# Recognition of DivK by a helical minibinder

A proline in a surface loop is the landmark of this site on DivK, a cell division response regulator from Alphaproteobacteria. Beside it lie a phenylalanine and a helix bearing both hydrophobic and charged side chains. An 86-residue minibinder was modelled against this surface. All structures and binding effects described here were computed, and none was measured in a laboratory.

Target sequence: MRKIVLVEDNEINAKLIRDFLKFKGYDVIIVTSGLDAKEIVLKELPKLILMDIQLFGMSGIEAAKSIKEDPILKNIPIIAVSAFSKEKLEEKDLSEFFIDYVEKPIDFQSFGLKIEKFMV

Starting binder sequence: NEEEEEEEELILEELLKQMIAQLRRRREERGEEPNEEEDARIARRLVESLKEKYGSKMPFPKFLVALMEKFQALLAEDEERRRRRQ

Backbone model:
């Protein structure tokens, strides 16, 4: 199963990331609201979640916490996607919810390598 | 087809905005005056040069990979040049 759930409320950026991932052979489900993220993840049971931490209505951090609290979902890895620099994210100590993070604009070569580790 | 080309242009516009935003953040982090015109020119020139070299000759996802590799190289060269002047 090569399924990824992408939580991103910018539709064009979501298409950008999805198109790259589809080119690499992954199935991508786009979720445009953090409020819907847990429900969709429970339905789809993806191998990986990509979570924009800056979402309207609910922060990506809150959505990730909600997923990690669920005993069915807690082992699904979550990678943060953010406009913030890597150093700024590490200062916030987000490792409790996110296994890794990616800064926008995405460096697709390194991003592809990060994704591969979770899709075996 | 025309729908794919239109979507590709929207995606390039979004990526260009993100590139410009990162250039702006790096100026701010360096304590430099904002220069939106120069940042936009740098990003647009990069996109244009790759479109001229590869425009219709590679799949769009590969084009995006090449574009971001060049952008990251540009950022790295700029950071190294700044370090040498200090």
């Amino acid at each position: 199963m090569r399924k990824i759930v992408l939580v991103e409320d910018n539709e064009i950026n979501a298409k950008l990331i999805r198109d790259f991932l589809k080119f690499k052979g992954y199935d991508v489900i786009i979720v445009t609201s953090g409020l819907d993220a847990k429900e969709i993840v429970l339905k789809e049971l993806p191998k990986l979640i990509l979570m924009d931490i800056q979402l309207f209505g609910m922060s990506g951090i809150e959505a990730a916490k909600s997923i990690k609290e669920d005993p069915i979902l807690k082992n699904i890895p979550i990678i943060a996607v953010s406009a913030f620099s890597k150093e700024k994210l590490e200062e916030k100590d987000l490792s409790e919810f996110f296994i890794d993070y990616v800064e926008k604009p995405i460096d697709f070569q390194s991003f592809g390598l990060k994704i591969e580790k979770f899709m075996v | 087809n025309e729908e794919e080309e239109e979507e590709e242009e929207l995606i390039l516009e979004e990526l260009l905005k993100q590139m410009i935003a990162q250039l702006r953040r790096r100026r701010e982090e360096r304590g430099e005056e904002p220069n939106e015109e120069e940042d936009a020119r740098i990003a647009r020139r990069l996109v244009e040069s790759l479109k001229e070299k590869y425009g219709s000759k590679m799949p769009f996802p590969k084009f995006l990979v090449a574009l971001m590799e060049k952008f990251q190289a540009l950022l790295a060269e700029d950071e190294e040049r700044r370090r040498r002047r200090q």

The binder's first helix ran from E7, which formed a salt bridge with target R18, to R25, which paired with target E103. Between them, binder L10 and I11 lay against the target helix, while Q18, M19 and Q22 gathered around the proline, P105. The binder's third helix covered target F20, F23 and F108. Each candidate was made from the best design so far and compared with it.

## L10A/E69P

The first candidate, L10A/E69P, was predicted to be deleterious. Alanine still reached target I12, though with less hydrophobic surface to offer. Binder E69 had only grazed target Q109, and proline made no lasting contact; binder K62 also lost target F23. Proline lacks the amide hydrogen that a helix needs and may have disturbed the third helix, but either change could have been responsible.

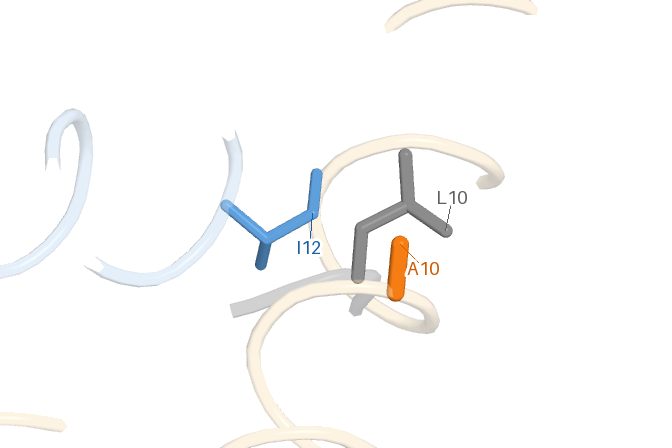
L10A beside target I12, with the old side chain in gray, the new one in orange and target residues in blue. These views use one predicted model apiece and draw its polar contacts as dashes; some don't hold up in repeat predictions, and the text doesn't count them.

## L10S/R25N

L10S/R25N was predicted to be deleterious. The small, polar serine hardly reached target I12. Binder R25 had hydrogen-bonded to the backbone of target A83 and K104 while pairing with E103, and asparagine, shorter and uncharged, kept only the A83 bond. Binder P61 and K62 also lost target F23. Both ends of the interface had given something up, so the cost could not be assigned to one change.

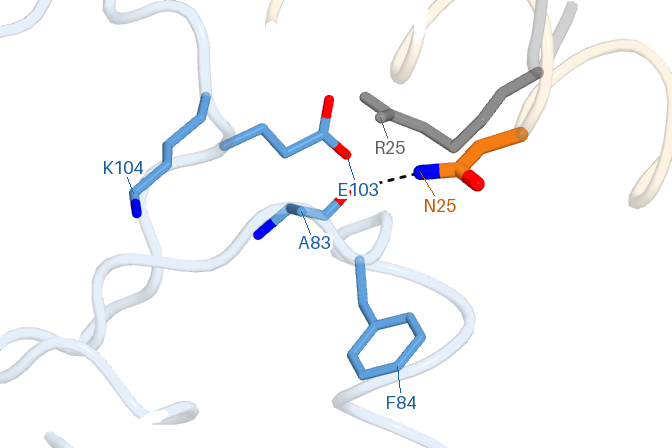
R25N with target A83, F84, E103 and K104.

## R25I/P59L

For R25I/P59L, the predicted effect was deleterious. Isoleucine rested against target A83 but could reproduce neither the arginine's hydrogen bonds nor its salt bridge. In a binder loop, P59 had brushed target F23, whereas leucine found no steady partner. The lost polar contacts were a plausible cause, although removing a proline could also have loosened the loop.

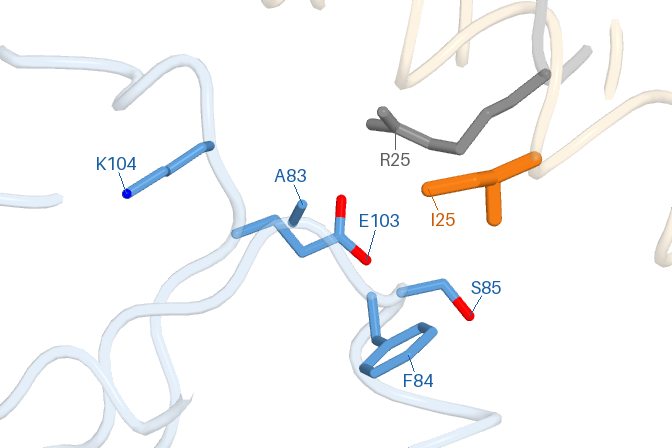
R25I with target A83, F84, S85, E103 and K104.

## E69Y/Q72I

The paired changes E69Y/Q72I were predicted to be deleterious. Tyrosine reached target F20 and F23, and position 72 moved from target D107 to Q109. The binder shifted, with Q18 losing its packing against target K104 and Q22 against P105. The new aromatic contacts may have come at the expense of the fit along the target loop.

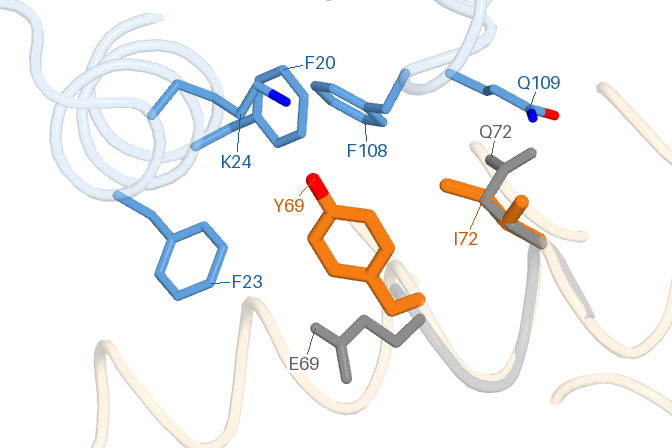
E69Y/Q72I with target F20, F23, K24, F108 and Q109, the old binder laid onto the new pose.

## Q18Y/P61L

Q18Y/P61L was predicted to be strongly deleterious. Binder Q18 had hydrogen-bonded to target N13 and lain against K104 and P105, while P61 had touched target F23. The candidate could not be placed reliably, so its contacts were unknown. A tyrosine ring may have been too bulky beside the target loop, but this pair did not separate the two changes.

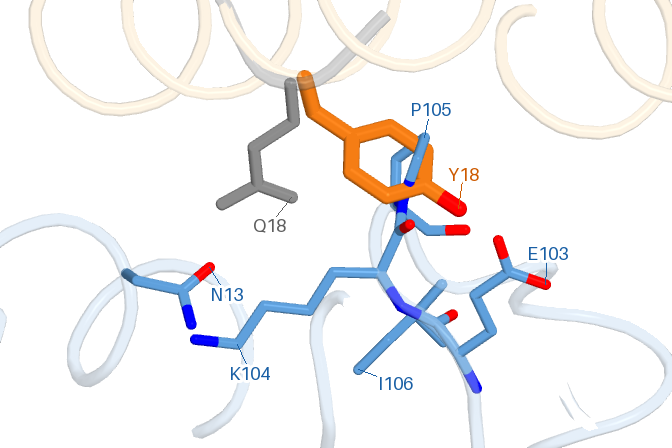
Q18Y with target N13, E103, K104, P105 and I106, the variant laid onto the earlier design's pose.

## E14A/Q72L

A strongly deleterious effect was predicted for E14A/Q72L. Binder E14 had hydrogen-bonded to target N10 and rested against I12 and N13, and Q72 had met target D107. No dependable binding arrangement emerged. Alanine could not supply that hydrogen bond and leucine was an unlikely partner for an aspartate, so either may have contributed.

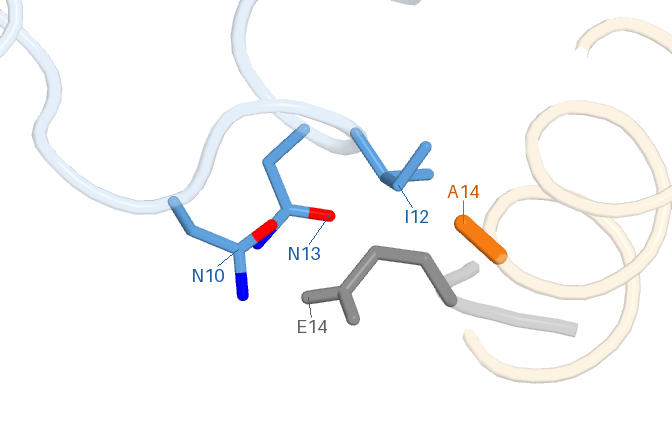
E14A with target N10, I12 and N13.

## P61L/M68I

P61L/M68I was predicted to be beneficial. Leucine kept the contact with target F23 and added D19. At position 68, methionine had touched target P105, I106 and F108, whereas isoleucine sat against F20 and F108, a natural setting for a compact hydrophobic group.

The binder settled into a new pose. Its E7 gained a salt bridge with target K15 and escaped the like charge of D19, L15 met target L16, and Q22 hydrogen-bonded to the backbone of target I106. Binder Q18 lost its packing against the target loop. Neither change could be credited alone, and both were carried forward in the best design so far. Leucine's presence here also pointed to tyrosine as the likelier problem in Q18Y/P61L.

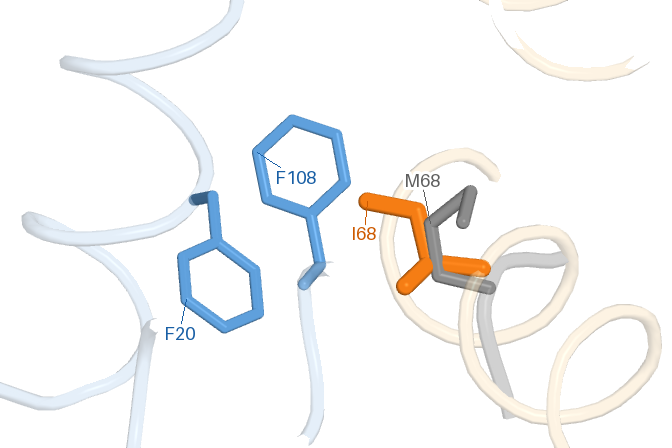
M68I with target F20 and F108, the old binder laid onto the new pose.

## R24K/K53R

R24K/K53R was predicted to be neutral. Neither position, in the binder's first and second helices respectively, made a lasting target contact before or after. Both changes preserved positive charge away from the interface, and neither was kept.

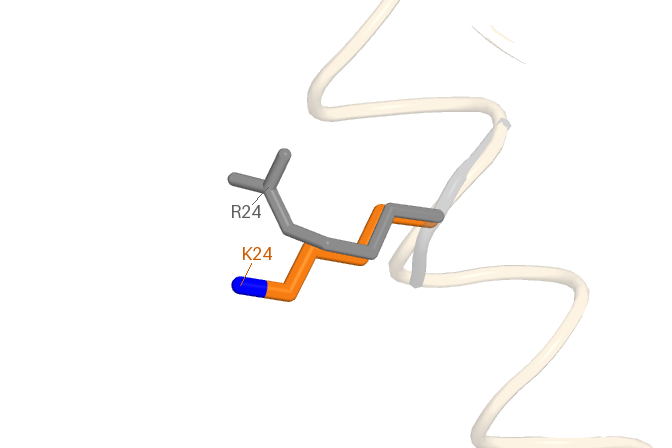
R24K, with no target residue close enough to be drawn.

## L10R

The single change L10R was predicted to be strongly deleterious. Arginine still touched target I12, but the pose shifted. Binder I11 lost target K15, L15 moved from target L16 to P105, and Q22 lost its bond to target I106. A few new contacts, including a hydrogen bond from binder E14 to target N10, did not compensate. Together with the alanine and serine candidates, this suggested that I12 was best matched by a substantial, uncharged hydrophobic partner.

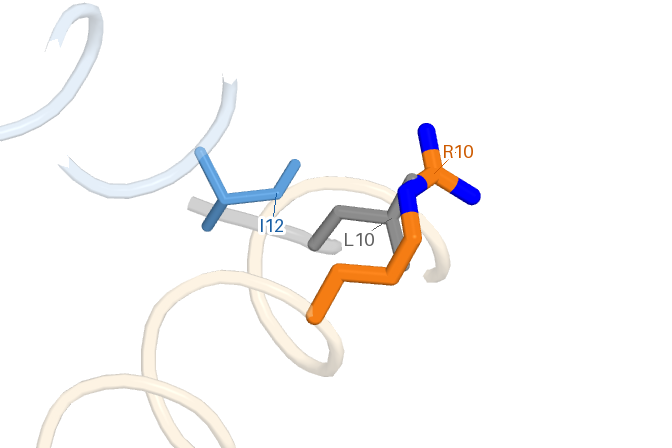
L10R beside target I12.

## Q72M

The prediction for Q72M was deleterious. Glutamine had rested against target Q109 in the best design so far, whereas methionine lay against P105 and D107. The binder shifted, pulling L15 and L64 off target L16 and breaking the bond between its Q22 and target I106. As with isoleucine and leucine, a nonpolar side chain seemed ill suited to this polar edge, though only methionine was tested alone.

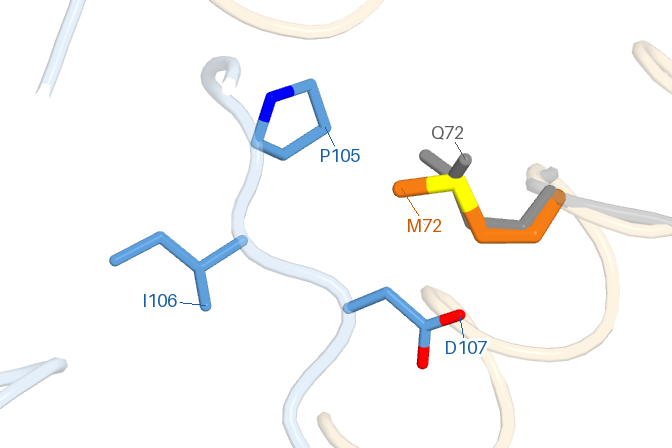
Q72M with target P105, I106 and D107, the old binder laid onto the new pose.

## L61N

L61N was predicted to be deleterious. Leucine had lain against target D19 and F23, but asparagine kept only a glancing contact with F23. Binder Q22 also lost its packing against target P105. Because the two side chains are similar in size, the result suggested that hydrophobic character mattered beside the phenylalanine ring.

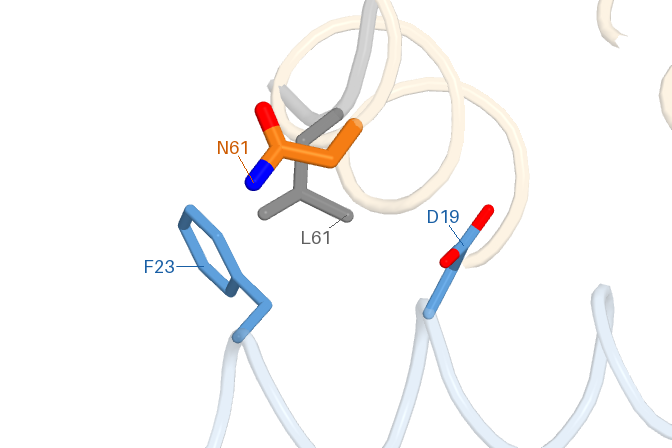
L61N with target D19 and F23.

## Q22N

Shortening a side chain with Q22N was predicted to be deleterious. Asparagine still touched target P105, but its backbone hydrogen bond went to K104 instead of I106. The pose shifted, and the binder lost contacts from L15 and L64 to target L16 and from V65 to target F23. Glutamine's extra methylene probably let it reach the loop without displacing the rest of the binder.

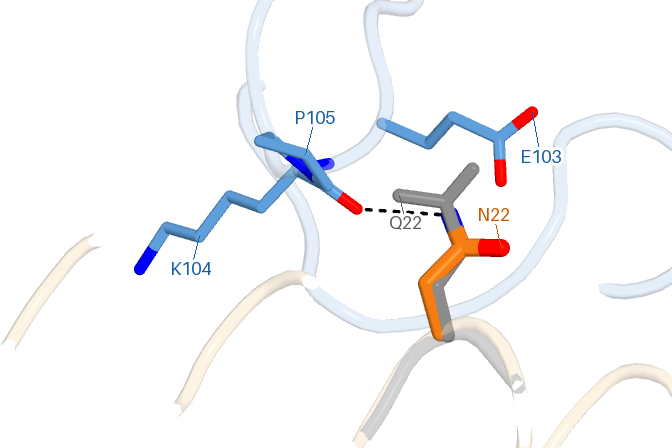
Q22N with target E103, K104 and P105, the old binder laid onto the new pose.

## L10R/E14A

L10R/E14A was predicted to be strongly deleterious. Both original side chains had lain against target I12, with E14 also touching N13, and the candidate gave no trustworthy pose. L10R had already been costly alone, so this result said little about E14A itself.

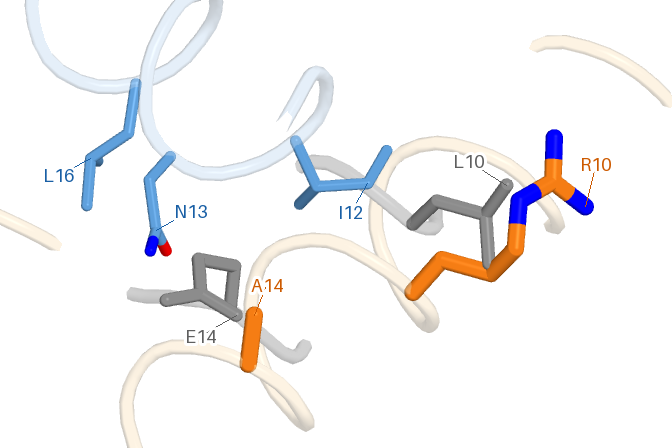
L10R/E14A with target I12, N13 and L16.

## I68F

For I68F, a strongly deleterious effect was predicted. Phenylalanine touched the same target residues as isoleucine, F20 and F108. Elsewhere, binder I11 lost target K15, L64 lost target L16, and Q22 lost its bond to target I106, although new contacts formed with target P105, F20 and D107. The larger ring may have propped the surfaces apart, which would make shape as important as hydrophobicity here.

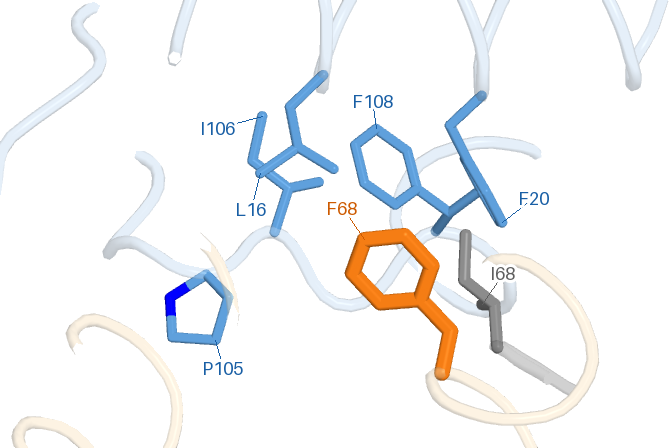
I68F with target L16, F20, P105, I106 and F108.

## Q18N

Shortening a side chain with Q18N was predicted to be beneficial. Glutamine had hydrogen-bonded to target N13, whereas asparagine bonded to the backbone of I106, the residue also engaged by binder Q22. A short amide meeting a relatively fixed backbone group may have given a better-defined fit, consistent with the suspicion that tyrosine was too large here. The change joined P61L/M68I in the best design so far.

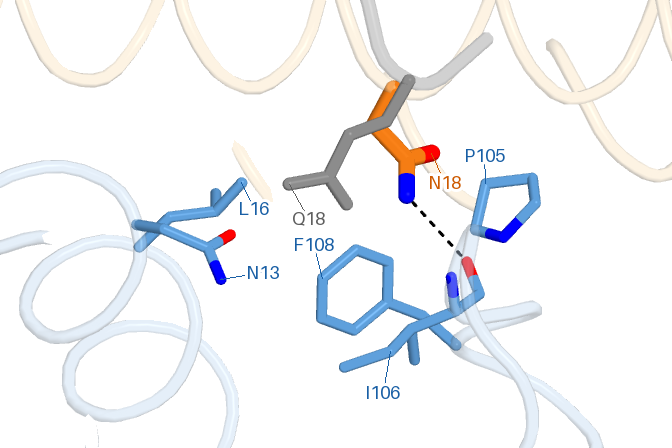
Q18N with target N13, L16, P105, I106 and F108.

## Q22N alongside N18

With asparagine now at binder position 18, Q22N was predicted to be strongly deleterious. Position 22 gave up both target P105 and the I106 hydrogen bond, and instead touched I12. Binder E7 lost its salt bridge with target R18, and R25 lost its packing against target E103. In both backgrounds, asparagine seemed too short to hold glutamine's place on the loop.

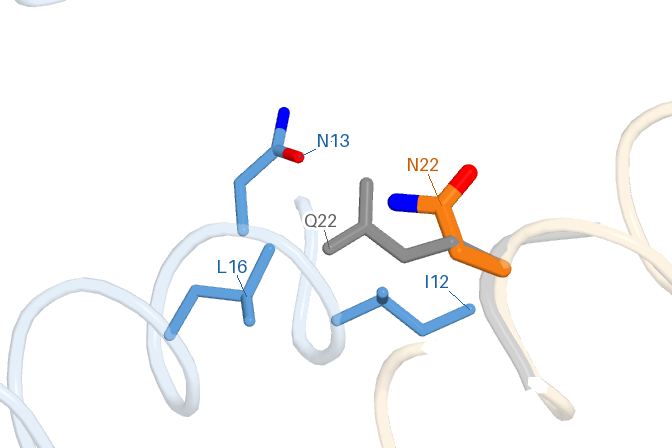
Q22N with target I12, N13 and L16, the old binder laid onto the new pose.

## E7F/K62L

E7F/K62L was predicted to be strongly deleterious. Binder E7 had formed salt bridges with target K15 and R18, and K62 had lain against target F23. The candidate's position on the target was too uncertain to interpret. Losing the acid beside two positive charges was a plausible cause, but K62L was never tested separately.

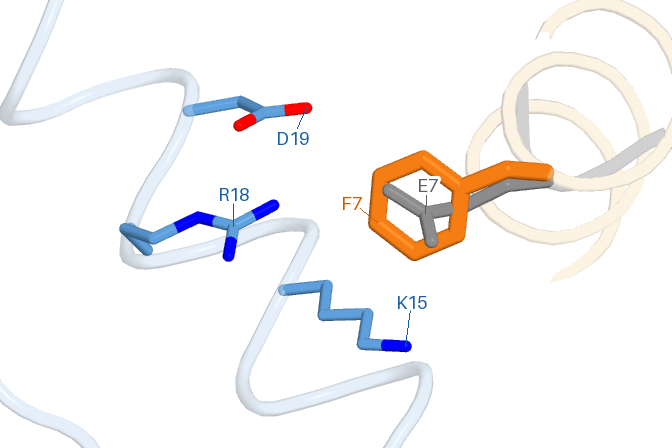
E7F with target K15, R18 and D19, the variant laid onto the earlier design's pose.

## The resulting design

The best design overall carried Q18N/P61L/M68I. It was predicted to be a large improvement on the starting binder, and its interface was modelled with confidence.

Final binder sequence: NEEEEEEEELILEELLKNMIAQLRRRREERGEEPNEEEDARIARRLVESLKEKYGSKMPFLKFLVALIEKFQALLAEDEERRRRRQ

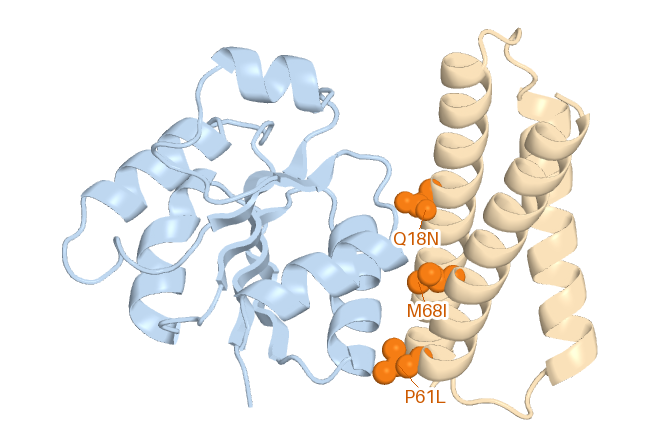
The whole final complex, with the target in pale blue, the binder in pale orange and the side chains that differ from the start as orange spheres.

## What DivK asks of a binder

The predictions favored aliphatic side chains of the right size on the target's hydrophobic surface: leucine at binder position 10 against target I12, leucine at 61 near target D19, K22 and F23, and isoleucine at 68 against target F20 and F108. Binder I11, L15, L64 and V65 completed the cover of target L16, F23 and F108, but were never varied.

At the target's P105 loop, the predictions favored two amides of different lengths, asparagine at binder position 18 and glutamine at 22, both hydrogen-bonded to the I106 backbone. They also favored glutamine at 72, beside target Q109. Binder E7 opposite target K15 and R18, E14 against target I12 and N13, and R25 opposite target E103 appeared worth keeping, although each was changed only in combination.

The clearest things to avoid were arginine at binder position 10, asparagine at 22 or 61, phenylalanine at 68 and methionine at 72. Several of these still touched the target while contacts elsewhere were lost, so the predictions favored side chains that let both binder helices stay seated at once.